The starting design was a nanobody modelled against a viral C-type lysozyme inhibitor domain-containing protein. Every structure here was computed, and every verdict on binding is a prediction drawn from the modelled interface, not a measurement.

Target sequence: MKYLLIIATLFSTQAMATDMVCSADGFQTVFKVDGNTLIDTNEHVVAEEISTGKFMAQDQFGEVVYTIHGNKIVMQFSGVIKEYNCK

Starting nanobody, numbered sequentially rather than by an antibody scheme: EVQLVESGGGLVQPGGSLRLSCAASGSISNIIRMAWYRQAPGKGRELVAGIRSFGIKVYADSVKGRFTISRDNAKNTLYLQMNSLRPEDTAVYYCAFLIRGASIDDAYEYWGQGTLVTVSS

Predicted structure:
């Protein structure tokens, strides 16, 4: 389920990590997308891909889902939806 | 280094109220999450309530409608207002902060020492 950034130990020659600098409601984060993993660095959340462009993590605070739509990432958590705009 | 100090625990009758406080010392500008946990005798530690980014608050089902988590950024203090207390709320209550480190992969979890809440006649 949750996991480490083991991708750094795999030669990143396959899927290069993509850092997306994103903001929503004045709140900023960097999403690191590498293969089947999305990391919300500000929230310290590691999410696994569950379908194309959709990533899910579960922790003590609940289930969080991130969906990538072009230059936007939509976060869903506890019935709250936040849309990040990414550069 | 962050130190967390809980207060406000005690003995209270069923139906009563208590307000727990958790004062944080040191730098707290990079807090990822703040939470109250509890541990009853013979049980594992469980999340009671938490605050994360965007001010999103979460509650254990057993306390929804009775407990309220809040923070005072000016005082670096986390609160738990506990109303309509029941005997099953008896536990040691801990506050915990998850704080981001210097690098993106570093986060540190800090815990208070705990404050005992006893709900009995």
């Amino acid at each position: 389920m949750k996991y480490l950034l083991i991708i750094a130990t795999l030669f990143s020659t396959q899927a290069m990590a993509t850092d997306m600098v994103c903001s929503a409601d004045g709140f900023q984060t960097v999403f690191k997308v590498d293969g089947n993993t999305l990391i919300d660095t500000n929230e310290h959340v590691v999410a696994e891909e569950i379908s194309t462009g959709k990533f899910m993590a579960q922790d003590q605070f609940g289930e969080v889902v991130y969906t990538i739509h072009g230059n936007k990432i939509v976060m869903q958590f506890s019935g709250v939806i936040k849309e990040y705009n990414c550069k | 280094e962050v130190q967390l100090v809980e207060s406000g625990g005690g003995l209270v009758q069923p139906g009563g109220s208590l307000r727990l406080s958790c004062a944080a010392s040191g730098s707290i500008s990079n807090i990822i999450r703040m939470a109250w946990y509890r541990q009853a005798p013979g049980k594992g530690r469980e999340l009671v309530a938490g605050i994360r980014s965007f001010g999103i608050k979460v509650y254990a089902d057993s306390v929804k409608g009775r407990f309220t988590i809040s923070r005072d950024n000016a005082k670096n203090t986390l609160y738990l207002q506990m109303n309509s207390l029941r005997p099953e709320d008896t536990a040691v209550y801990y506050c915990a902060f998850l704080i981001r480190g210097a690098s993106i992969d570093d986060a540190y979890e800090y815990w208070g020492q705990g404050t005992l809440v006893t709900v009995s006649s």

The nanobody gathered I32 and R33 of CDR1 and R52 and S53 of CDR2 around target E43, with R52 forming a salt bridge. Further along CDR2, F54 and I56 lay on a largely hydrophobic strand surface that included target F27, M75, F77 and Y84. Framework residues Y37 and L47 met the target loop carrying Q60 and F61, while CDR3 reached target N42 and H44 through R100 and A107. Each mutant was built on, and compared with, the best design so far, called the incumbent.

## Mutant 1: A102P

A102P was predicted to be advantageous and became the incumbent. Neither residue at this CDR3 position touched the target steadily, but binder R33 and R52 both gained salt bridges to target D59. Proline may have stiffened the loop, though the contacts do not establish that.

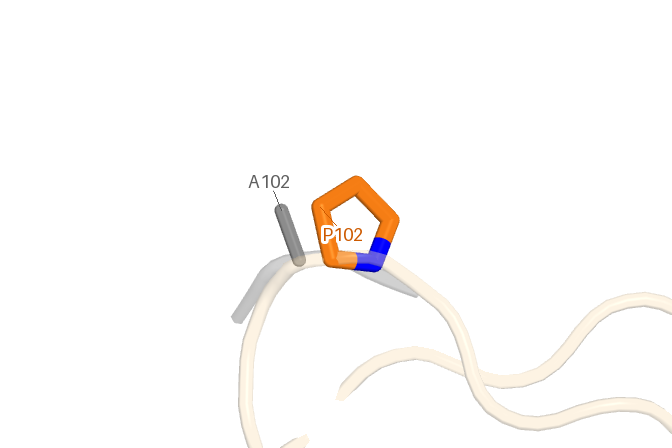
A102P has no target residue near enough to draw; close-ups show old side chains in gray, new ones in orange and target residues in blue. Only one of the repeated predictions is pictured each time, with dashes for its possible hydrogen bonds; only those that persist from model to model count as bonds in the text.

## Mutant 2: R33Y and D105L

R33Y with D105L ranked far worse, and no reliable binding mode emerged. R33 had bonded to the backbone of target E43 and paired with D59, while binder D105 had paired with target K32. Both charges disappeared together, so neither change could be blamed alone.

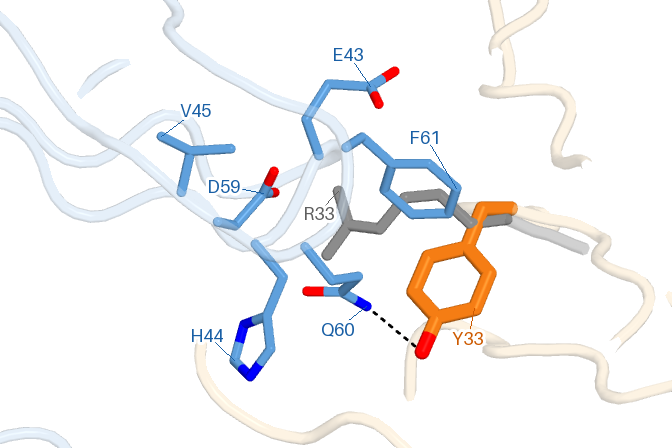
R33Y is shown with target E43, D59, Q60 and F61.

## Mutant 3: S53R and L98T

S53R and L98T brought a large predicted loss, leaving the nanobody's placement uncertain. The small S53 had rested against target F27 and hydrogen-bonded to E43, whereas L98 only grazed target H44. Arginine may have crowded the serine's site, but it was not tested separately.

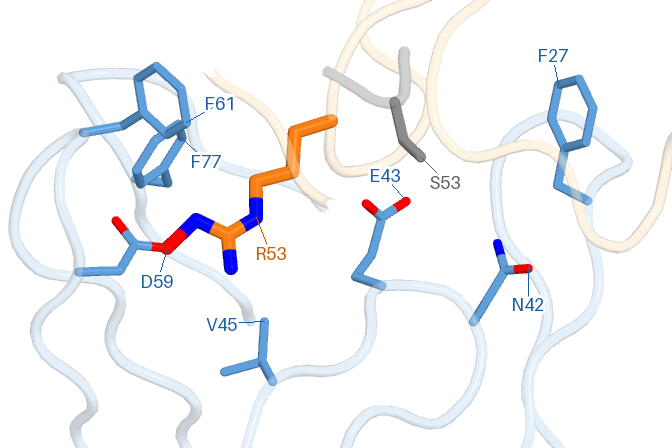
S53R is shown near target F27, N42 and E43.

## Mutant 4: L98F

L98F ranked better and was carried forward. Where leucine had brushed target H44, the larger ring lay against Q60, plausibly filling space beside that loop. Binder R33 also gained a salt bridge to target E43, although CDR2 gave up some contact around target A24, D25 and F27.

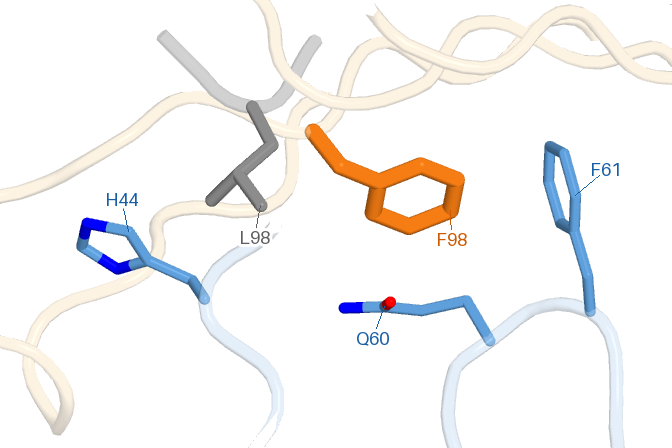
L98F is shown with target H44, Q60 and F61.

## Mutant 5: I32P and F98L

Combining I32P with F98L was predicted to be severely damaging. Proline kept the contact with target E43 but not H44, and leucine left Q60 for H44. Binder R33 lost its E43 salt bridge, and both R33 and Y37 lost hydrogen bonds to target Q60. Undoing the previous gain probably contributed, and proline may have added a backbone penalty.

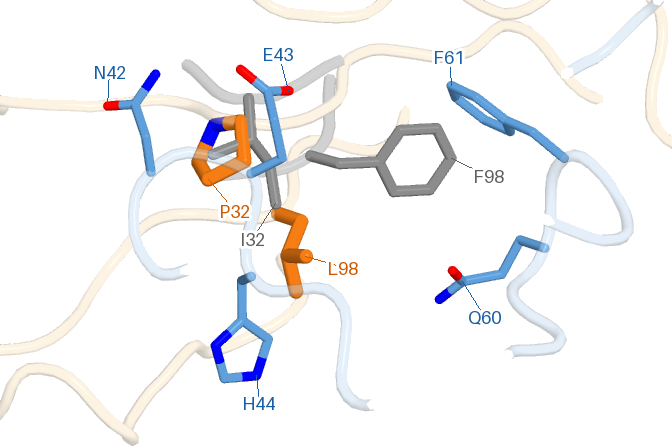
I32P and F98L are shown with target E43, H44 and Q60.

## Mutant 6: R52K and F54Y

The pair R52K and F54Y ranked far worse. Lysine retained the salt bridge to target D59 but not the one to E43. Tyrosine hydrogen-bonded to target N42 and no longer touched M75 or F77. Either the thinner charge network or a hydroxyl near a hydrophobic patch could explain the result.

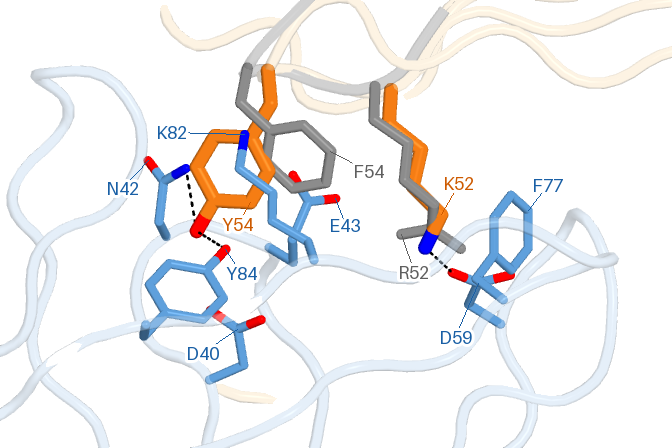
R52K and F54Y are shown among target N42, E43, D59, F77 and Y84.

## Mutant 7: A35G and D106S

A35G and D106S gave a predicted gain, and both were kept. Glycine surrendered alanine's contact with target F61. In CDR3, S106 made a backbone hydrogen bond to target H44, where aspartate had made no lasting contact, while binder I104 lost its own. Removing a negative charge may suit this acidic site, but the changes were not separated.

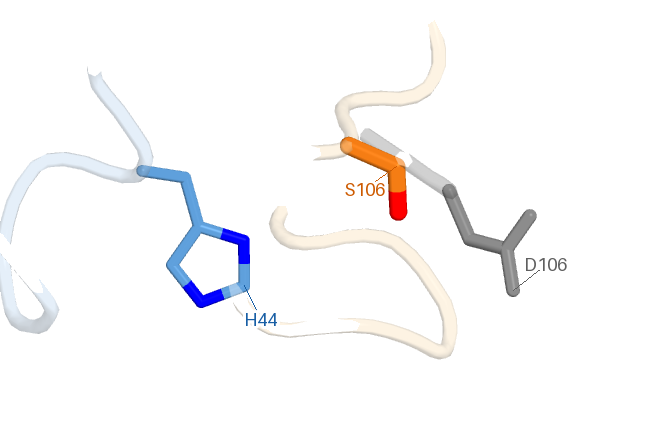
D106S is shown beside target H44.

## Mutant 8: R52Q

R52Q alone caused a large predicted loss, with no dependable docking arrangement. Arginine had bridged target E43 and D59 while lying against F61 and F77. Glutamine can hydrogen-bond, but it is shorter and neutral, and apparently could not serve both acids.

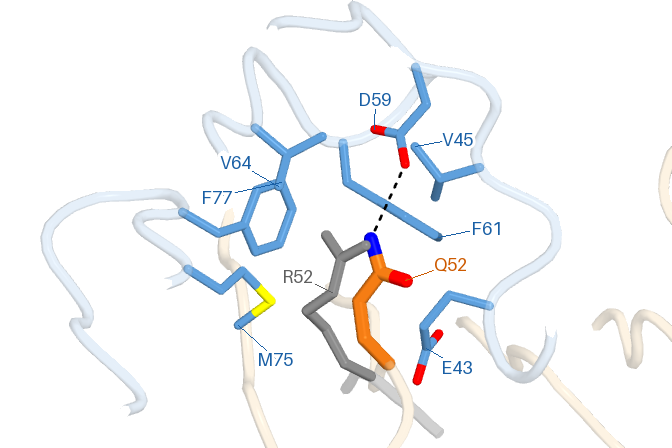
R52Q is shown with target E43, D59, F61 and F77.

## Mutant 9: I56W and I99L

With I56W and I99L, the design ranked better and replaced the incumbent. Isoleucine 56 had touched target F77 and V80; tryptophan spread across A24, D25, F77, K82 and Y84 and hydrogen-bonded to D25. Its neighbour F54 moved off target M75 and F77 toward T29. Position 99 stayed clear of the target, making the broad indole the likelier contributor.

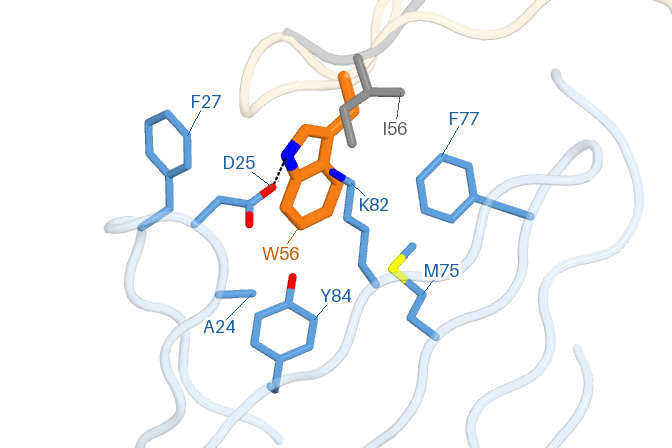
I56W is shown against target A24, D25, F77, K82 and Y84.

## Mutant 10: R33Q and A107K

R33Q together with A107K was predicted to be damaging. Glutamine kept a hydrogen bond to target D59 and contact with F61, but lost both salt bridges and the bond to the E43 backbone. K107, replacing an alanine that skimmed target Q60, bonded to Q60 and paired with D59. A charge supplied from CDR3 seemingly could not replace the arginine's network.

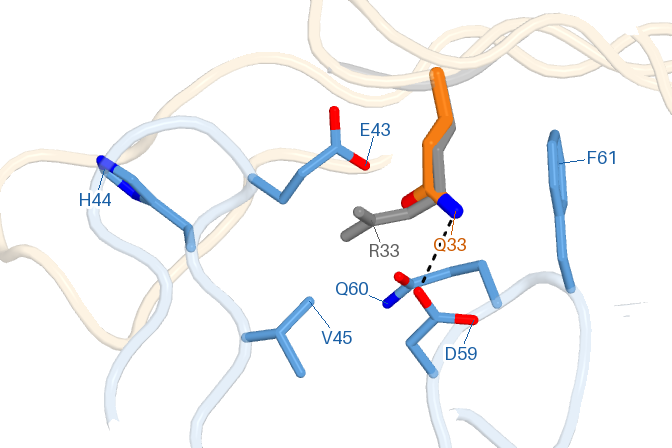
R33Q is shown with target E43, D59, Q60 and F61.

## Mutant 11: W56I and R100Q

W56I plus R100Q ranked far below the incumbent. Of the broad target surface tryptophan had covered, isoleucine reached only K82. Glutamine stayed against target H44 but dropped arginine's hydrogen bonds to N42, and binder R33 lost its salt bridge to target E43. This mutant alone could not apportion the loss.

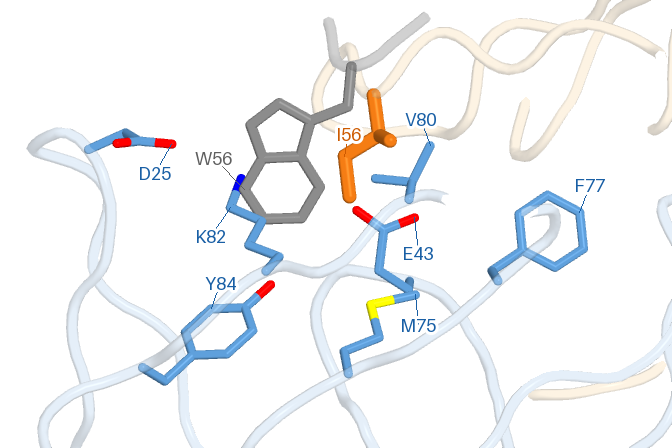
W56I is shown near target D25, F77, K82 and Y84.

## Mutant 12: F98N and S106M

A large predicted loss followed F98N and S106M. Asparagine traded ring contact with target Q60 for a hydrogen bond, and methionine kept the backbone bond to H44 while reaching target L4. The nanobody shifted, losing the R33 salt bridge to target E43 and the Y37 bond to Q60. The new contacts apparently did not pay for that displacement.

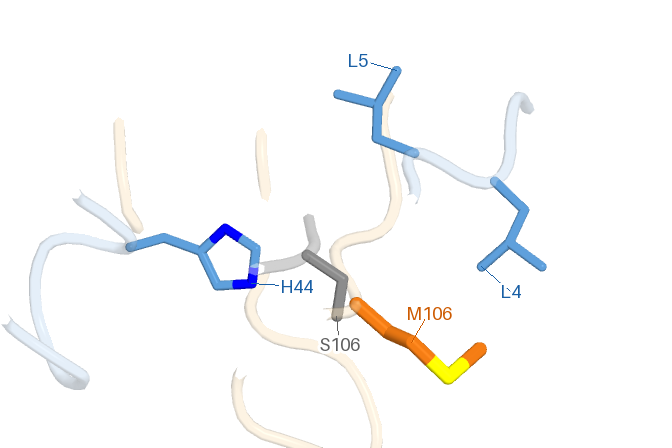
S106M is shown with target L4, L5 and H44, the old binder overlaid on the new pose.

## Mutant 13: R33K and F98L

R33K with F98L ranked worse. Lysine preserved much of arginine's role, including the salt bridge to target D59, but not the one to E43. Leucine made only glancing contact with target L5, H44 and Q60. Both changes looked conservative, yet each gave up an interaction, and either could have mattered.

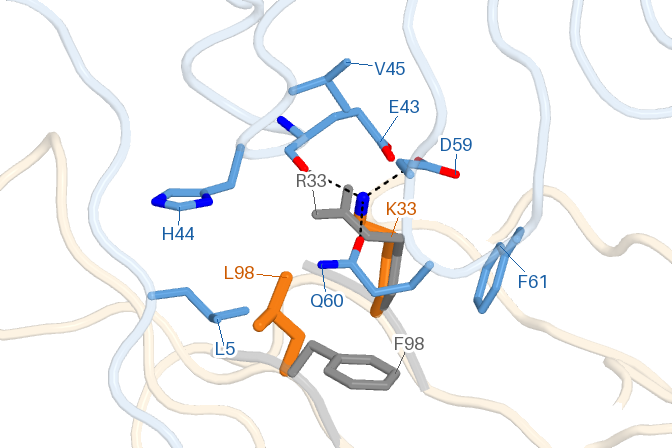
R33K and F98L are shown near target E43, H44, D59 and Q60, the old binder overlaid on the new pose.

## Mutant 14: R52N

R52N was predicted to be highly damaging, and the complex could not be modelled with confidence. Asparagine is neutral like glutamine and shorter still, leaving it poorly equipped to link target E43 and D59 or cover F61 and F77.

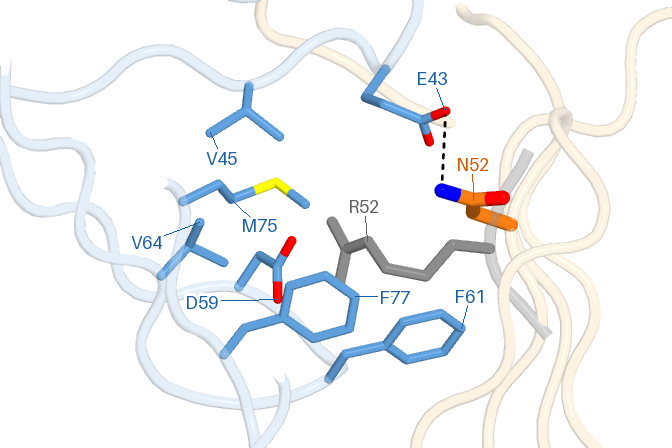
R52N is shown with target E43, D59, F61 and F77.

## Mutant 15: R100Q

On its own, R100Q was predicted to be tolerated, ranking about level, and was not adopted. Glutamine again kept contact with target H44 and lost the bonds to N42, while binder S53 picked up the N42 backbone. The arginine therefore seemed dispensable, which pointed to W56I as the main cost in mutant 11.

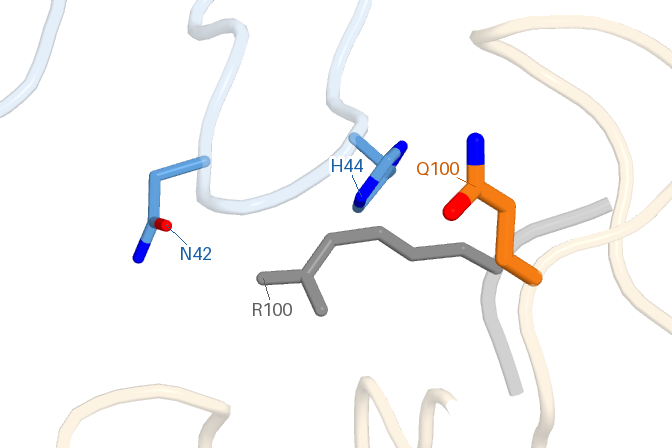
R100Q is shown beside target N42 and H44.

## Mutant 16: R52S

R52S ranked far worse and yielded no trustworthy pose. Serine offered neither charge for target E43 and D59 nor length to lie along the neighbouring aromatic rings. With the glutamine and asparagine results, this suggested a need for a long, positive side chain.

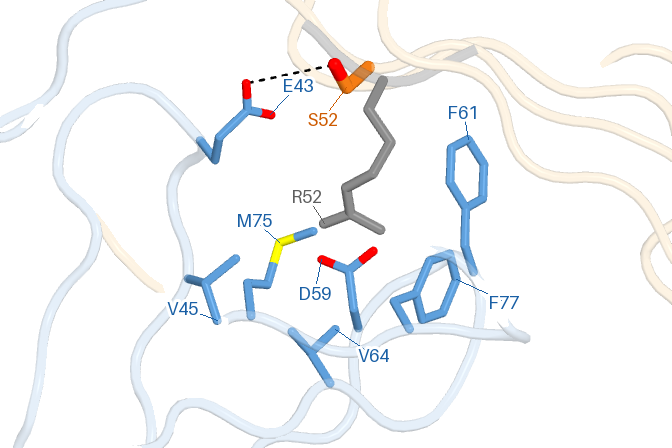
R52S is shown with target E43, D59, F61 and F77.

## Mutant 17: S103Q

S103Q left the ranking essentially unchanged, and the incumbent stayed. Both residues hydrogen-bonded to target H44 through their backbone, which probably explains why the side chain mattered little. Binder I104 added a similar bond without apparent benefit.

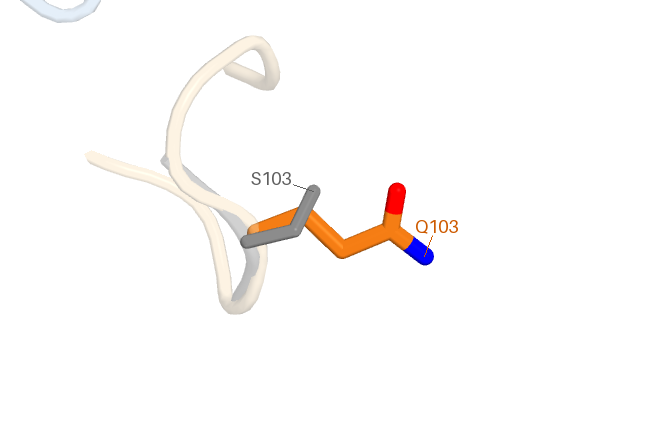
S103Q is shown with no target residue close enough to draw.

## What the target wants

The best design was mutant 9, carrying A35G, I56W, L98F, I99L, A102P and D106S. It ranked far better than the start, with a confidently predicted interface.

Final nanobody: EVQLVESGGGLVQPGGSLRLSCAASGSISNIIRMGWYRQAPGKGRELVAGIRSFGWKVYADSVKGRFTISRDNAKNTLYLQMNSLRPEDTAVYYCAFFLRGPSIDSAYEYWGQGTLVTVSS

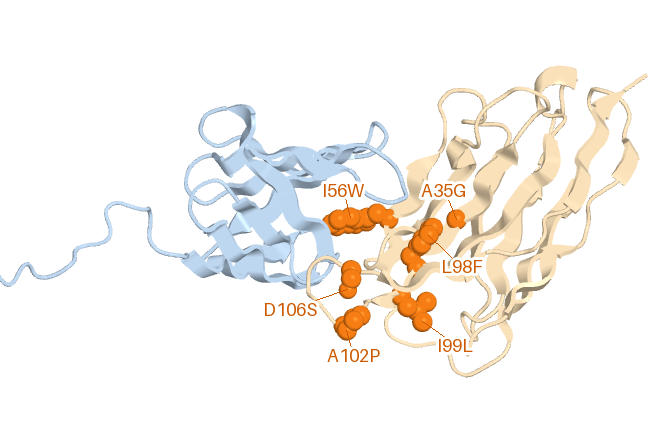
The final complex is shown with the target in pale blue, the binder in pale orange and side chains that differ from the start as orange spheres.

The predictions favored arginines at binder positions 33 and 52, each bridging target E43 and D59 while lying against F61. The evidence was strongest at 52, where every neutral replacement brought a large predicted loss. Lysine at either position kept the salt bridge to D59 but not to E43, though it was tested only alongside other changes.

Around that charged centre, the models favored aromatic bulk: tryptophan at 56 across target F77, K82 and Y84 with a hydrogen bond to D25, and phenylalanine at 98 against target Q60. Binder I32, S53 and F54 also supported the interface and appeared best left alone, although their replacements were never isolated. CDR3 held target H44 partly through its backbone and tolerated glutamine at 100 or 103. The predictions argued chiefly against neutralizing the central arginines, shrinking the rings at 56 and 98, or accepting new peripheral contacts at the expense of the salt bridges to target E43.